Student: What surface does the binder cover on this target, a PadR family transcriptional regulator from a Candidatus Bathyarchaeota archaeon?

Tutor: A largely hydrophobic, mostly helical face with charged edges, formed by both ends of the chain and a loop between them. All structures and binding effects here are computed predictions, not measurements.

Student: The target sequence is: MGDAVWNSISQSFKDGLLELIILRLVNDGPSQTAKKSELTKQLAKKAGIWLSEFQVLVILKRLEKHGMLKRIPNSQIFGITAHGKEEIYDRVSQMERFIGYVKEGSP

The starting binder, with two helices, is: SEESEEEYIEMLRRGFGEAFEQMAKKVAPKLRELKKATSKEERERILRSILELIAPLFELVLRIFN

This is the structural model for those sequences.
């Protein structure tokens, strides 16, 4: 497996973790909402993730397209949907099972 | 080692992006070893070591929000 293939796979992997982090930040926000500019600040402050507001907006729009977030009309505020909450639970559960497998599955 | 694992955890606390890059750097040579592997046992050992590099990143991501 070449470095170019790994670079592509690792970017998709990183993007998936970024999605989970953003979904969780929205869910933890007031009334389960978050403003784009506040998310940008929280990513830097809480996770050391340095993205422009435009890069954050691209991710938010993708999550909205997939039904996990919903933008409040005429604003840059996004609320989490029931599907988004389910996705957080499912992804967290999968990661917990993976960690458990690694810790307990040693030969 | 214990020192390597502690250093990795410290990097995760400093920032997700830096921690991810360090994990990716350590995984790359394991993938090259996997390409060369000729037995099921060797492939499983290499895959196991890759999973052991990924798991601490998952743990810290989950703990950031707990």
């Amino acid at each position: 497996m070449g470095d170019a293939v790994w670079n592509s796979i690792s970017q998709s992997f990183k993007d998936g973790l970024l999605e989970l982090i953003i979904l969780r930040l929205v869910n933890d926000g007031p009334s389960q909402t978050a403003k784009k500019s506040e998310l940008t600040k929280q990513l830097a402050k809480k996770a050391g993730i340095w993205l422009s507001e435009f890069q954050v907006l691209v991710i938010l729009k993708r999550l909205e397209k997939h039904g996990m977030l919903k933008r409040i009309p005429n604003s840059q505020i996004f609320g989490i949907t029931a599907h988004g909450k389910e996705e957080i639970y499912d992804r967290v559960s999968q990661m917990e099972r993976f960690i458990g497998y690694v810790k307990e599955g040693s030969p | 080692s214990e020192e390597s694992e502690e250093e990795y955890i410290e990097m995760l606390r400093r920032g997700f992006g830096e921690a991810f890059e360090q994990m990716a750097k350590k995984v790359a040579p394991k993938l090259r070893e996997l390409k060369k592997a000729t037995s099921k046992e060797e492939r499983e050992r290499i895959l196991r070591s890759i999973l052991e590099l990924i798991a601490p990143l998952f743990e810290l991501v989950l703990r950031i929000f707990n």

Each round mutates the binder, building on the best design so far. How does A55M fare?

Tutor: It ranks far lower. Ala55, in the second helix, sits against the target's Phe98 and Val102. With methionine there is no reliable predicted complex, perhaps because the space only fits a small side chain.

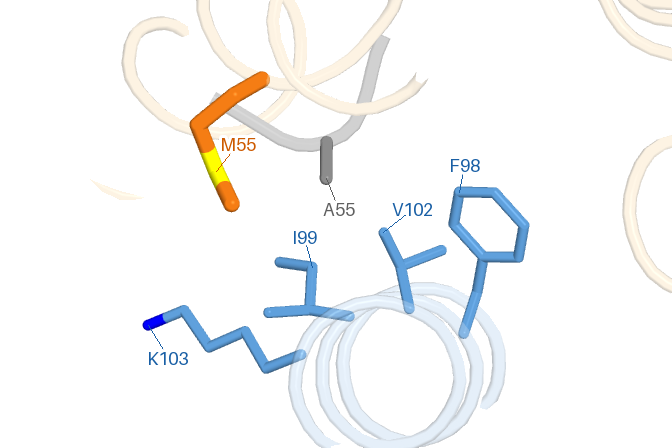
A55M beside the target's Phe98 and Val102, with the old side chain gray, the new one orange and target residues blue. Dashes in these pictures mark polar contacts in a single prediction; the text follows the consensus of the predictions, so the two can differ.

Student: What about F20L?

Tutor: That ranks far worse. Phe20, in the first helix, lies across the target's Ser10, Phe13, Lys14 and Leu17. Leucine keeps the hydrophobic character but probably cannot cover that patch, and the binding arrangement becomes uncertain.

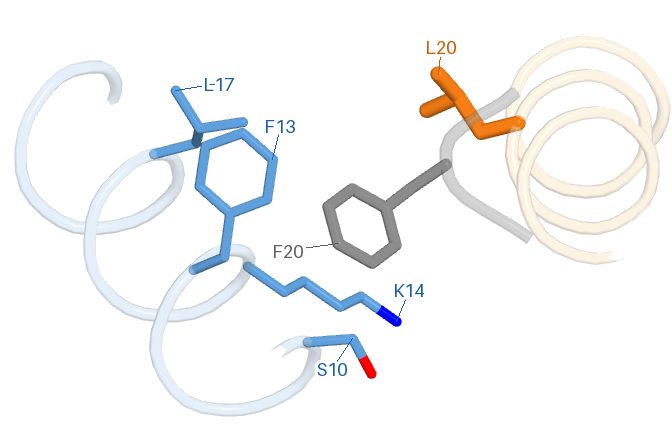
F20L overlaid on the earlier pose, with target residues Ser10, Phe13, Lys14 and Leu17.

Student: And G15F?

Tutor: It ranks lower. Gly15, in the first helix, only grazes the target's Ala47 and Gly48. The variant has no dependable placement; a large ring may crowd the target's backbone there.

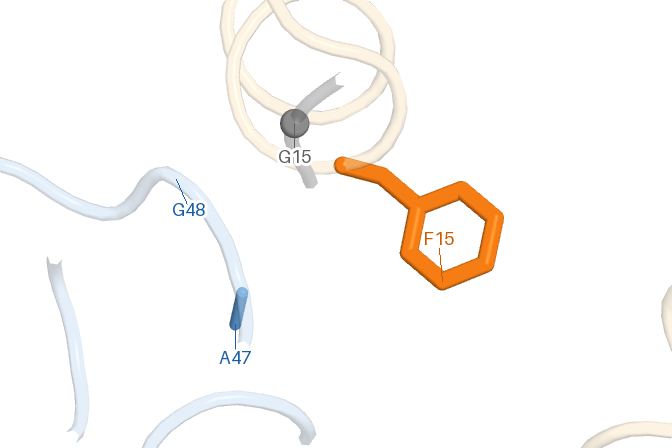
G15F overlaid on the earlier pose, near the target's Ala47 and Gly48.

Student: What does I64R do?

Tutor: The design ranks much worse. Ile64, near the binder's end, just brushes the target's Lys46, and arginine leaves the complex ill defined. Bringing two positive charges together could be the trouble, as could losing a hydrophobic side chain.

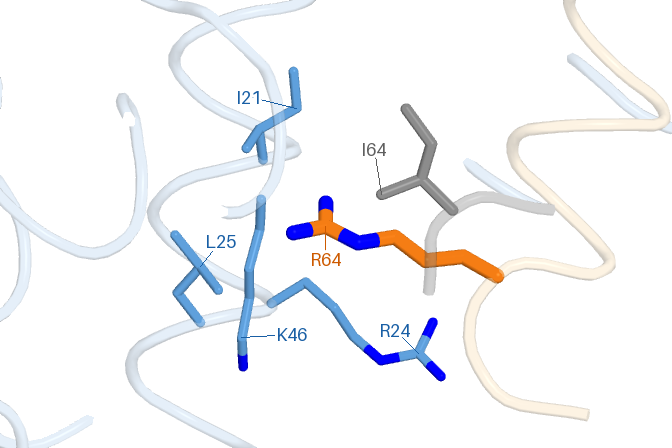
I64R overlaid on the earlier pose, with the target's Ile21, Arg24 and Lys46.

Student: How does A55R compare?

Tutor: Far lower in rank, with no trustworthy model of the complex. Arginine and methionine differ in charge but both are long, so size is the likeliest problem against the target's Phe98 and Val102.

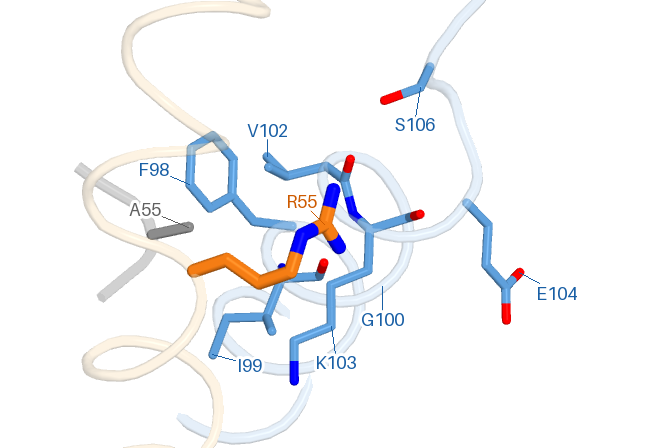
A55R overlaid on the earlier pose, near the target's Phe98, Val102 and Lys103.

Student: What happens with E59R?

Tutor: It ranks much lower. Glu59, in the second helix, rests on the target's Ile99 and forms a salt bridge with its Lys103. Reversing the charge presumably turns attraction into repulsion, and no clear binding mode emerges.

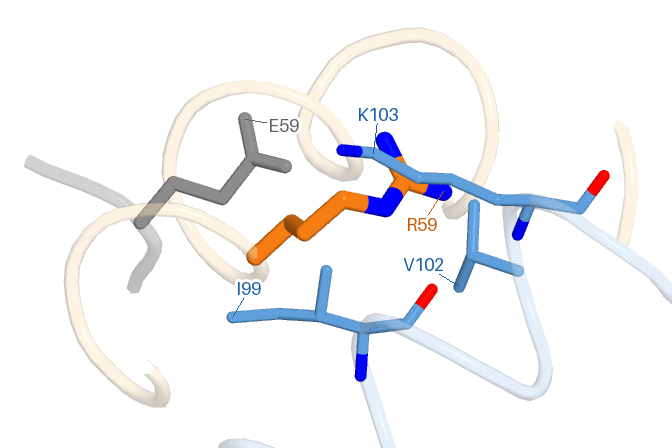
E59R overlaid on the earlier pose, with the target's Ile99 and Lys103.

Student: And L57I?

Tutor: This ranks higher and becomes the best design so far. Leu57, in the second helix, presses on the target's Leu17, whereas isoleucine hardly reaches it. The binder's Arg48 also stops packing against the target's Gly105. These lighter contacts do not explain the gain.

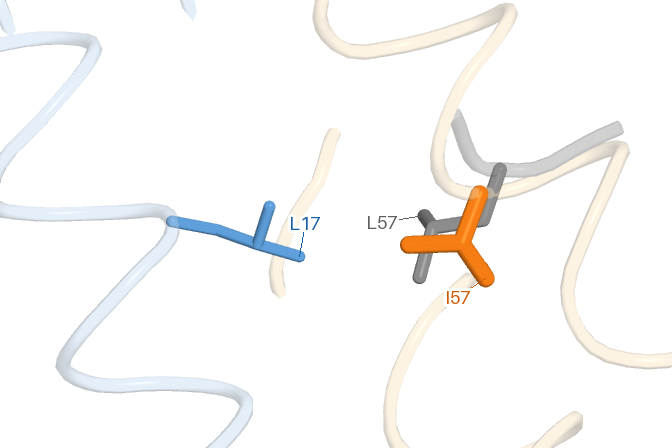
L57I beside the target's Leu17.

Student: With Ile57 carried forward, what about E59V?

Tutor: It ranks far worse, and its position on the target is unresolved. Valine could suit the target's Ile99 but cannot pair with Lys103. Taken with the arginine result, this suggests the negative charge matters.

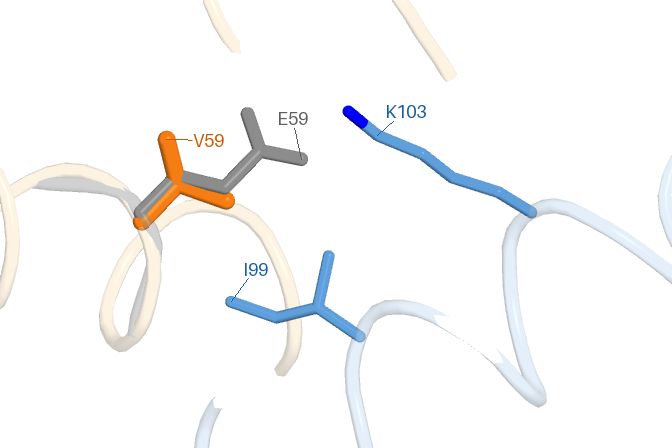
E59V with the target's Ile99 and Lys103.

Student: How does A24W turn out?

Tutor: It ranks much lower. Ala24, in the first helix, nestles against the target's Trp6 and accepts a backbone hydrogen bond from it. The new tryptophan loses both interactions and lies on the target's Ser10 and Phe13 instead. The binder's Arg32 gains contact with Trp6, but its Val27, Phe20 and Val61 lose the target's Trp6, Ser10 and Leu17, respectively. The bulk seems to disturb the wider fit.

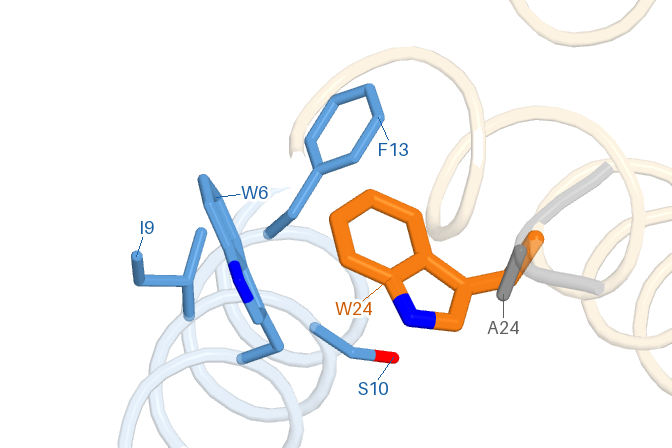
A24W among the target's Trp6, Ser10 and Phe13.

Student: And A24L?

Tutor: It also ranks far worse, this time without a convincing docked structure. Even leucine may take up room that the target's Trp6 needs.

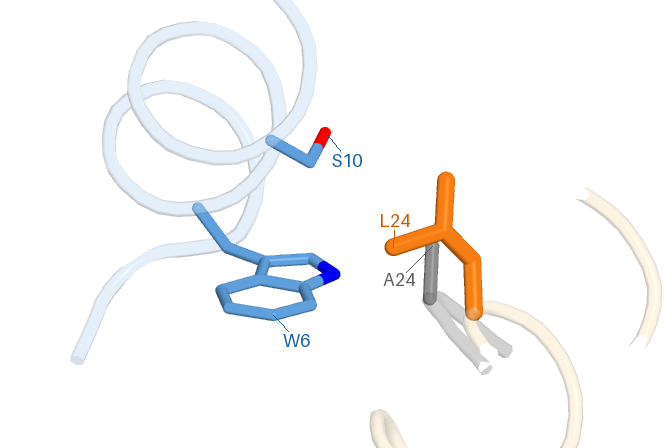
A24L next to the target's Trp6 and Ser10.

Student: What does L51M do?

Tutor: The design ranks better, so we keep Met51 along with Ile57. Like leucine, methionine in this second-helix position contacts the target's Phe98 and Tyr101, and the binder's Arg48 regains its packing on the target's Gly105. A flexible, sulfur-containing side chain may settle more comfortably against those rings.

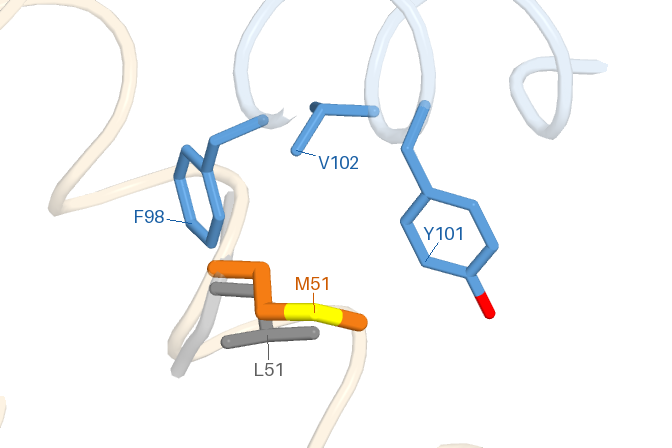
L51M against the target's Phe98 and Tyr101.

Student: What about V61L?

Tutor: Its rank is far lower. Val61, in the second helix, fits among the target's Leu17, Ile21 and Met95. Leucine yields no reliable arrangement, suggesting that one extra carbon and different branching overfill this spot.

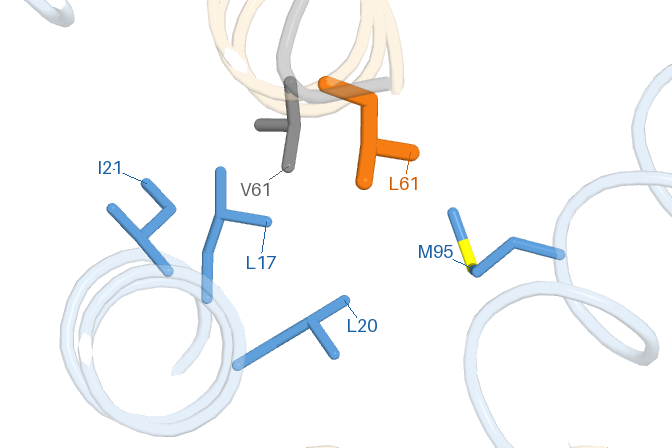
V61L among the target's Leu17, Ile21 and Met95.

Student: And I64L?

Tutor: It ranks about the same, so Ile64 stays. In the best design so far, isoleucine touches the target's Lys46 and Ala47; leucine keeps only Ala47. This position apparently tolerates a change of hydrophobic shape much better than a positive charge.

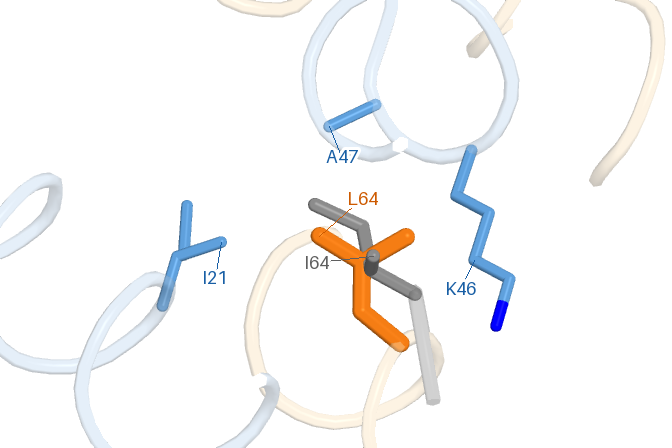
I64L near the target's Lys46 and Ala47.

Student: How does F20N fare?

Tutor: Much worse in rank, with the complex again uncertain. Asparagine is small and polar, a poor partner for the target's Phe13 and Leu17. Since leucine also ranks far lower, the broad aromatic ring is probably what counts.

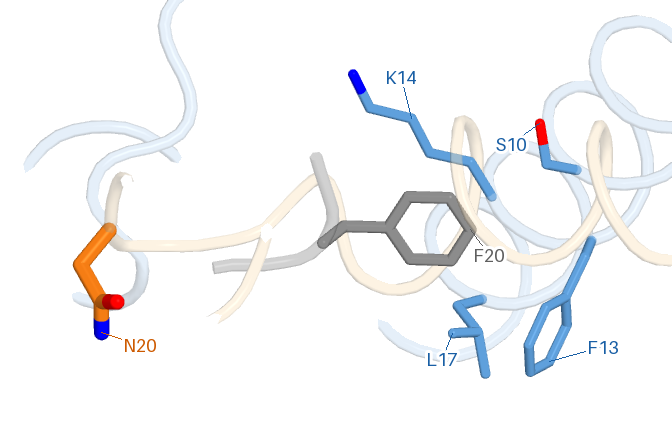
F20N overlaid on the earlier pose, with target residues Ser10, Phe13, Lys14 and Leu17.

Student: What happens with A24R?

Tutor: It ranks far lower and has no well-defined placement. Aromatic, aliphatic and charged replacements all do badly beside the target's Trp6, which points to their shared feature: being larger than alanine.

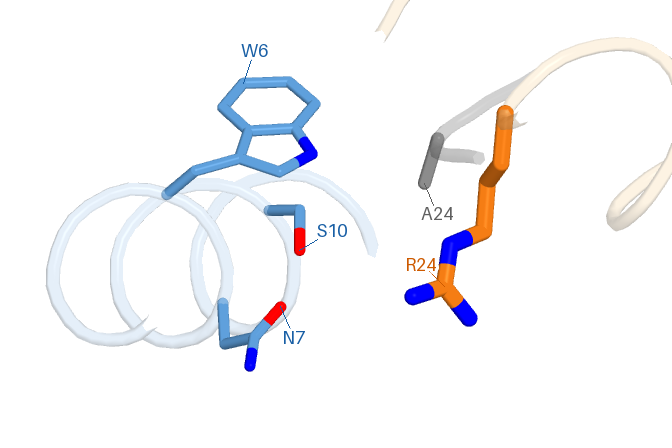
A24R overlaid on the earlier pose, near the target's Trp6, Asn7 and Ser10.

Student: And F16T?

Tutor: That ranks worse. Phe16, in the first helix, reaches the target's Lys14, Leu17, Leu18 and Ile49. Threonine keeps Ile49 and the backbone hydrogen bond to the target's Ala47, and now packs against that alanine, but loses the rest. Elsewhere, the binder's Arg48 gains packing on the target's Val102, while its Ala24 loses packing on Trp6. Leaving the hydrophobic hollow underfilled is the likely cost.

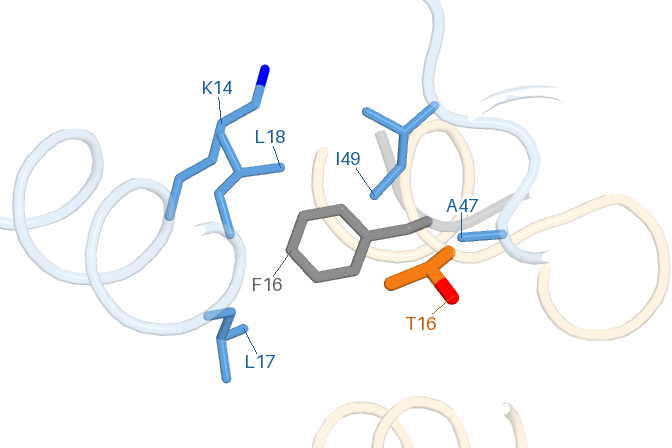
F16T with target residues Lys14, Leu17, Leu18, Ala47 and Ile49.

Student: What about F65L?

Tutor: It ranks higher, and Leu65 is carried forward. At the end of the second helix, phenylalanine lies against the target's Ile21, Arg24 and Leu25. Leucine holds the first two and trades Leu25 for the target's Leu20, so the smaller side chain may tuck in more neatly.

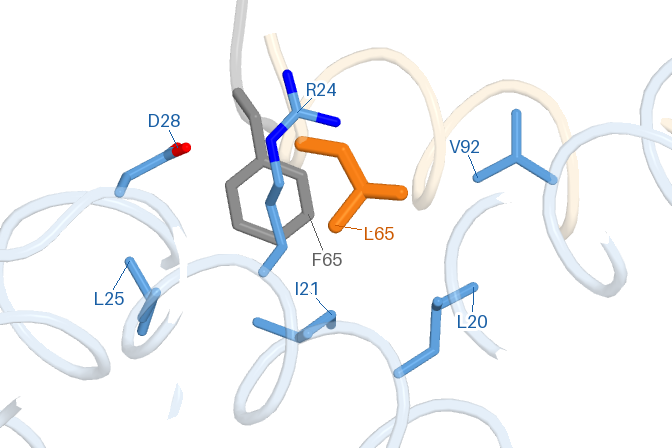
F65L beside the target's Leu20, Ile21, Arg24 and Leu25.

Student: How does F58W compare?

Tutor: It ranks far worse. Phe58, in the second helix, is surrounded by the target's Phe13, Leu17, Met95, Phe98 and Ile99. Tryptophan gives no credible binding mode, probably because its double ring is too large for that pocket.

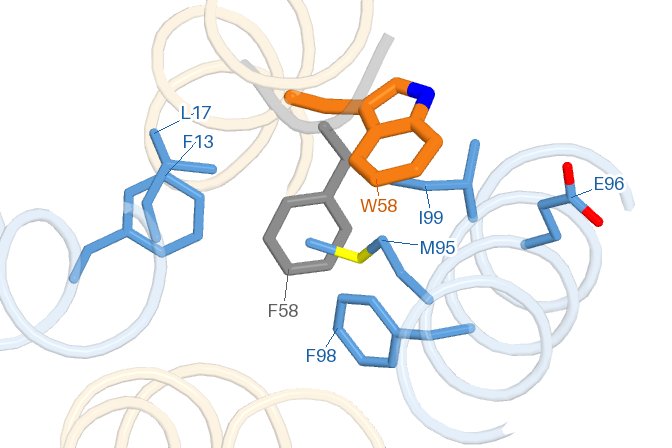
F58W amid the target's Phe13, Leu17, Met95, Phe98 and Ile99.

Student: And G15S?

Tutor: The rank is essentially unchanged, and Gly15 stays. Glycine makes no consistent contact in the best design so far, and serine only skims the target's Gly48. Unlike phenylalanine, it seems small enough to fit, but adds little.

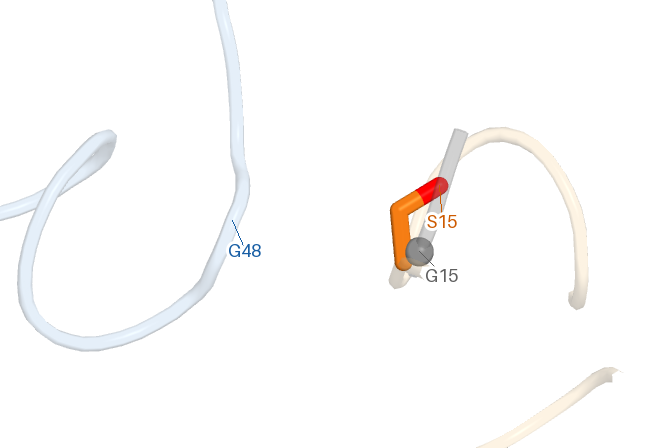
G15S near the target's Gly48.

Student: Which design is best overall?

Tutor: The one combining L57I, L51M and F65L. It ranks far higher than the start, and its interface is predicted with confidence.

Its sequence is: SEESEEEYIEMLRRGFGEAFEQMAKKVAPKLRELKKATSKEERERILRSIMELIAPIFELVLRILN

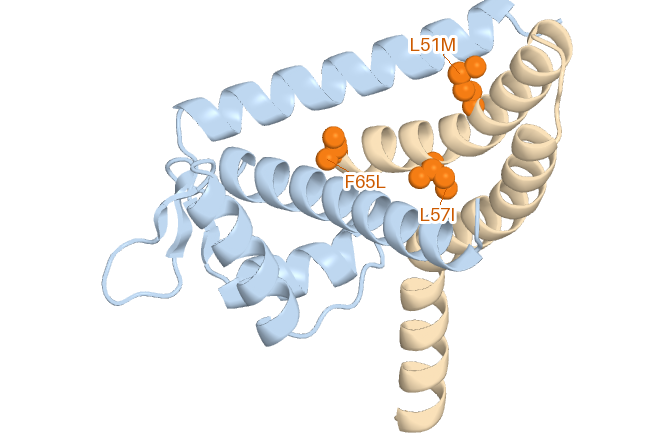
The final complex, with the target pale blue, the binder pale orange and the changed side chains as orange spheres.

Student: So what does this target want from a binder?

Tutor: The predictions favor a closely fitted hydrophobic core. That means phenylalanine at binder positions 16, 20 and 58, around the target's Leu17, and valine at 61. They favor alanine at 24 and 55, where the target's Trp6, Phe98 and Val102 seem to leave little room, and glutamate at 59 opposite its Lys103.

The modelled gains come from modest hydrophobic swaps: methionine at binder position 51, isoleucine at 57 and leucine at 65. Position 64 accepts isoleucine or leucine, and 15 accepts glycine or serine. The predictions argue against extra bulk at 15, 24, 55, 58 and 61, shrinking the rings at 16 and 20, removing the negative charge at 59, and placing arginine at 64.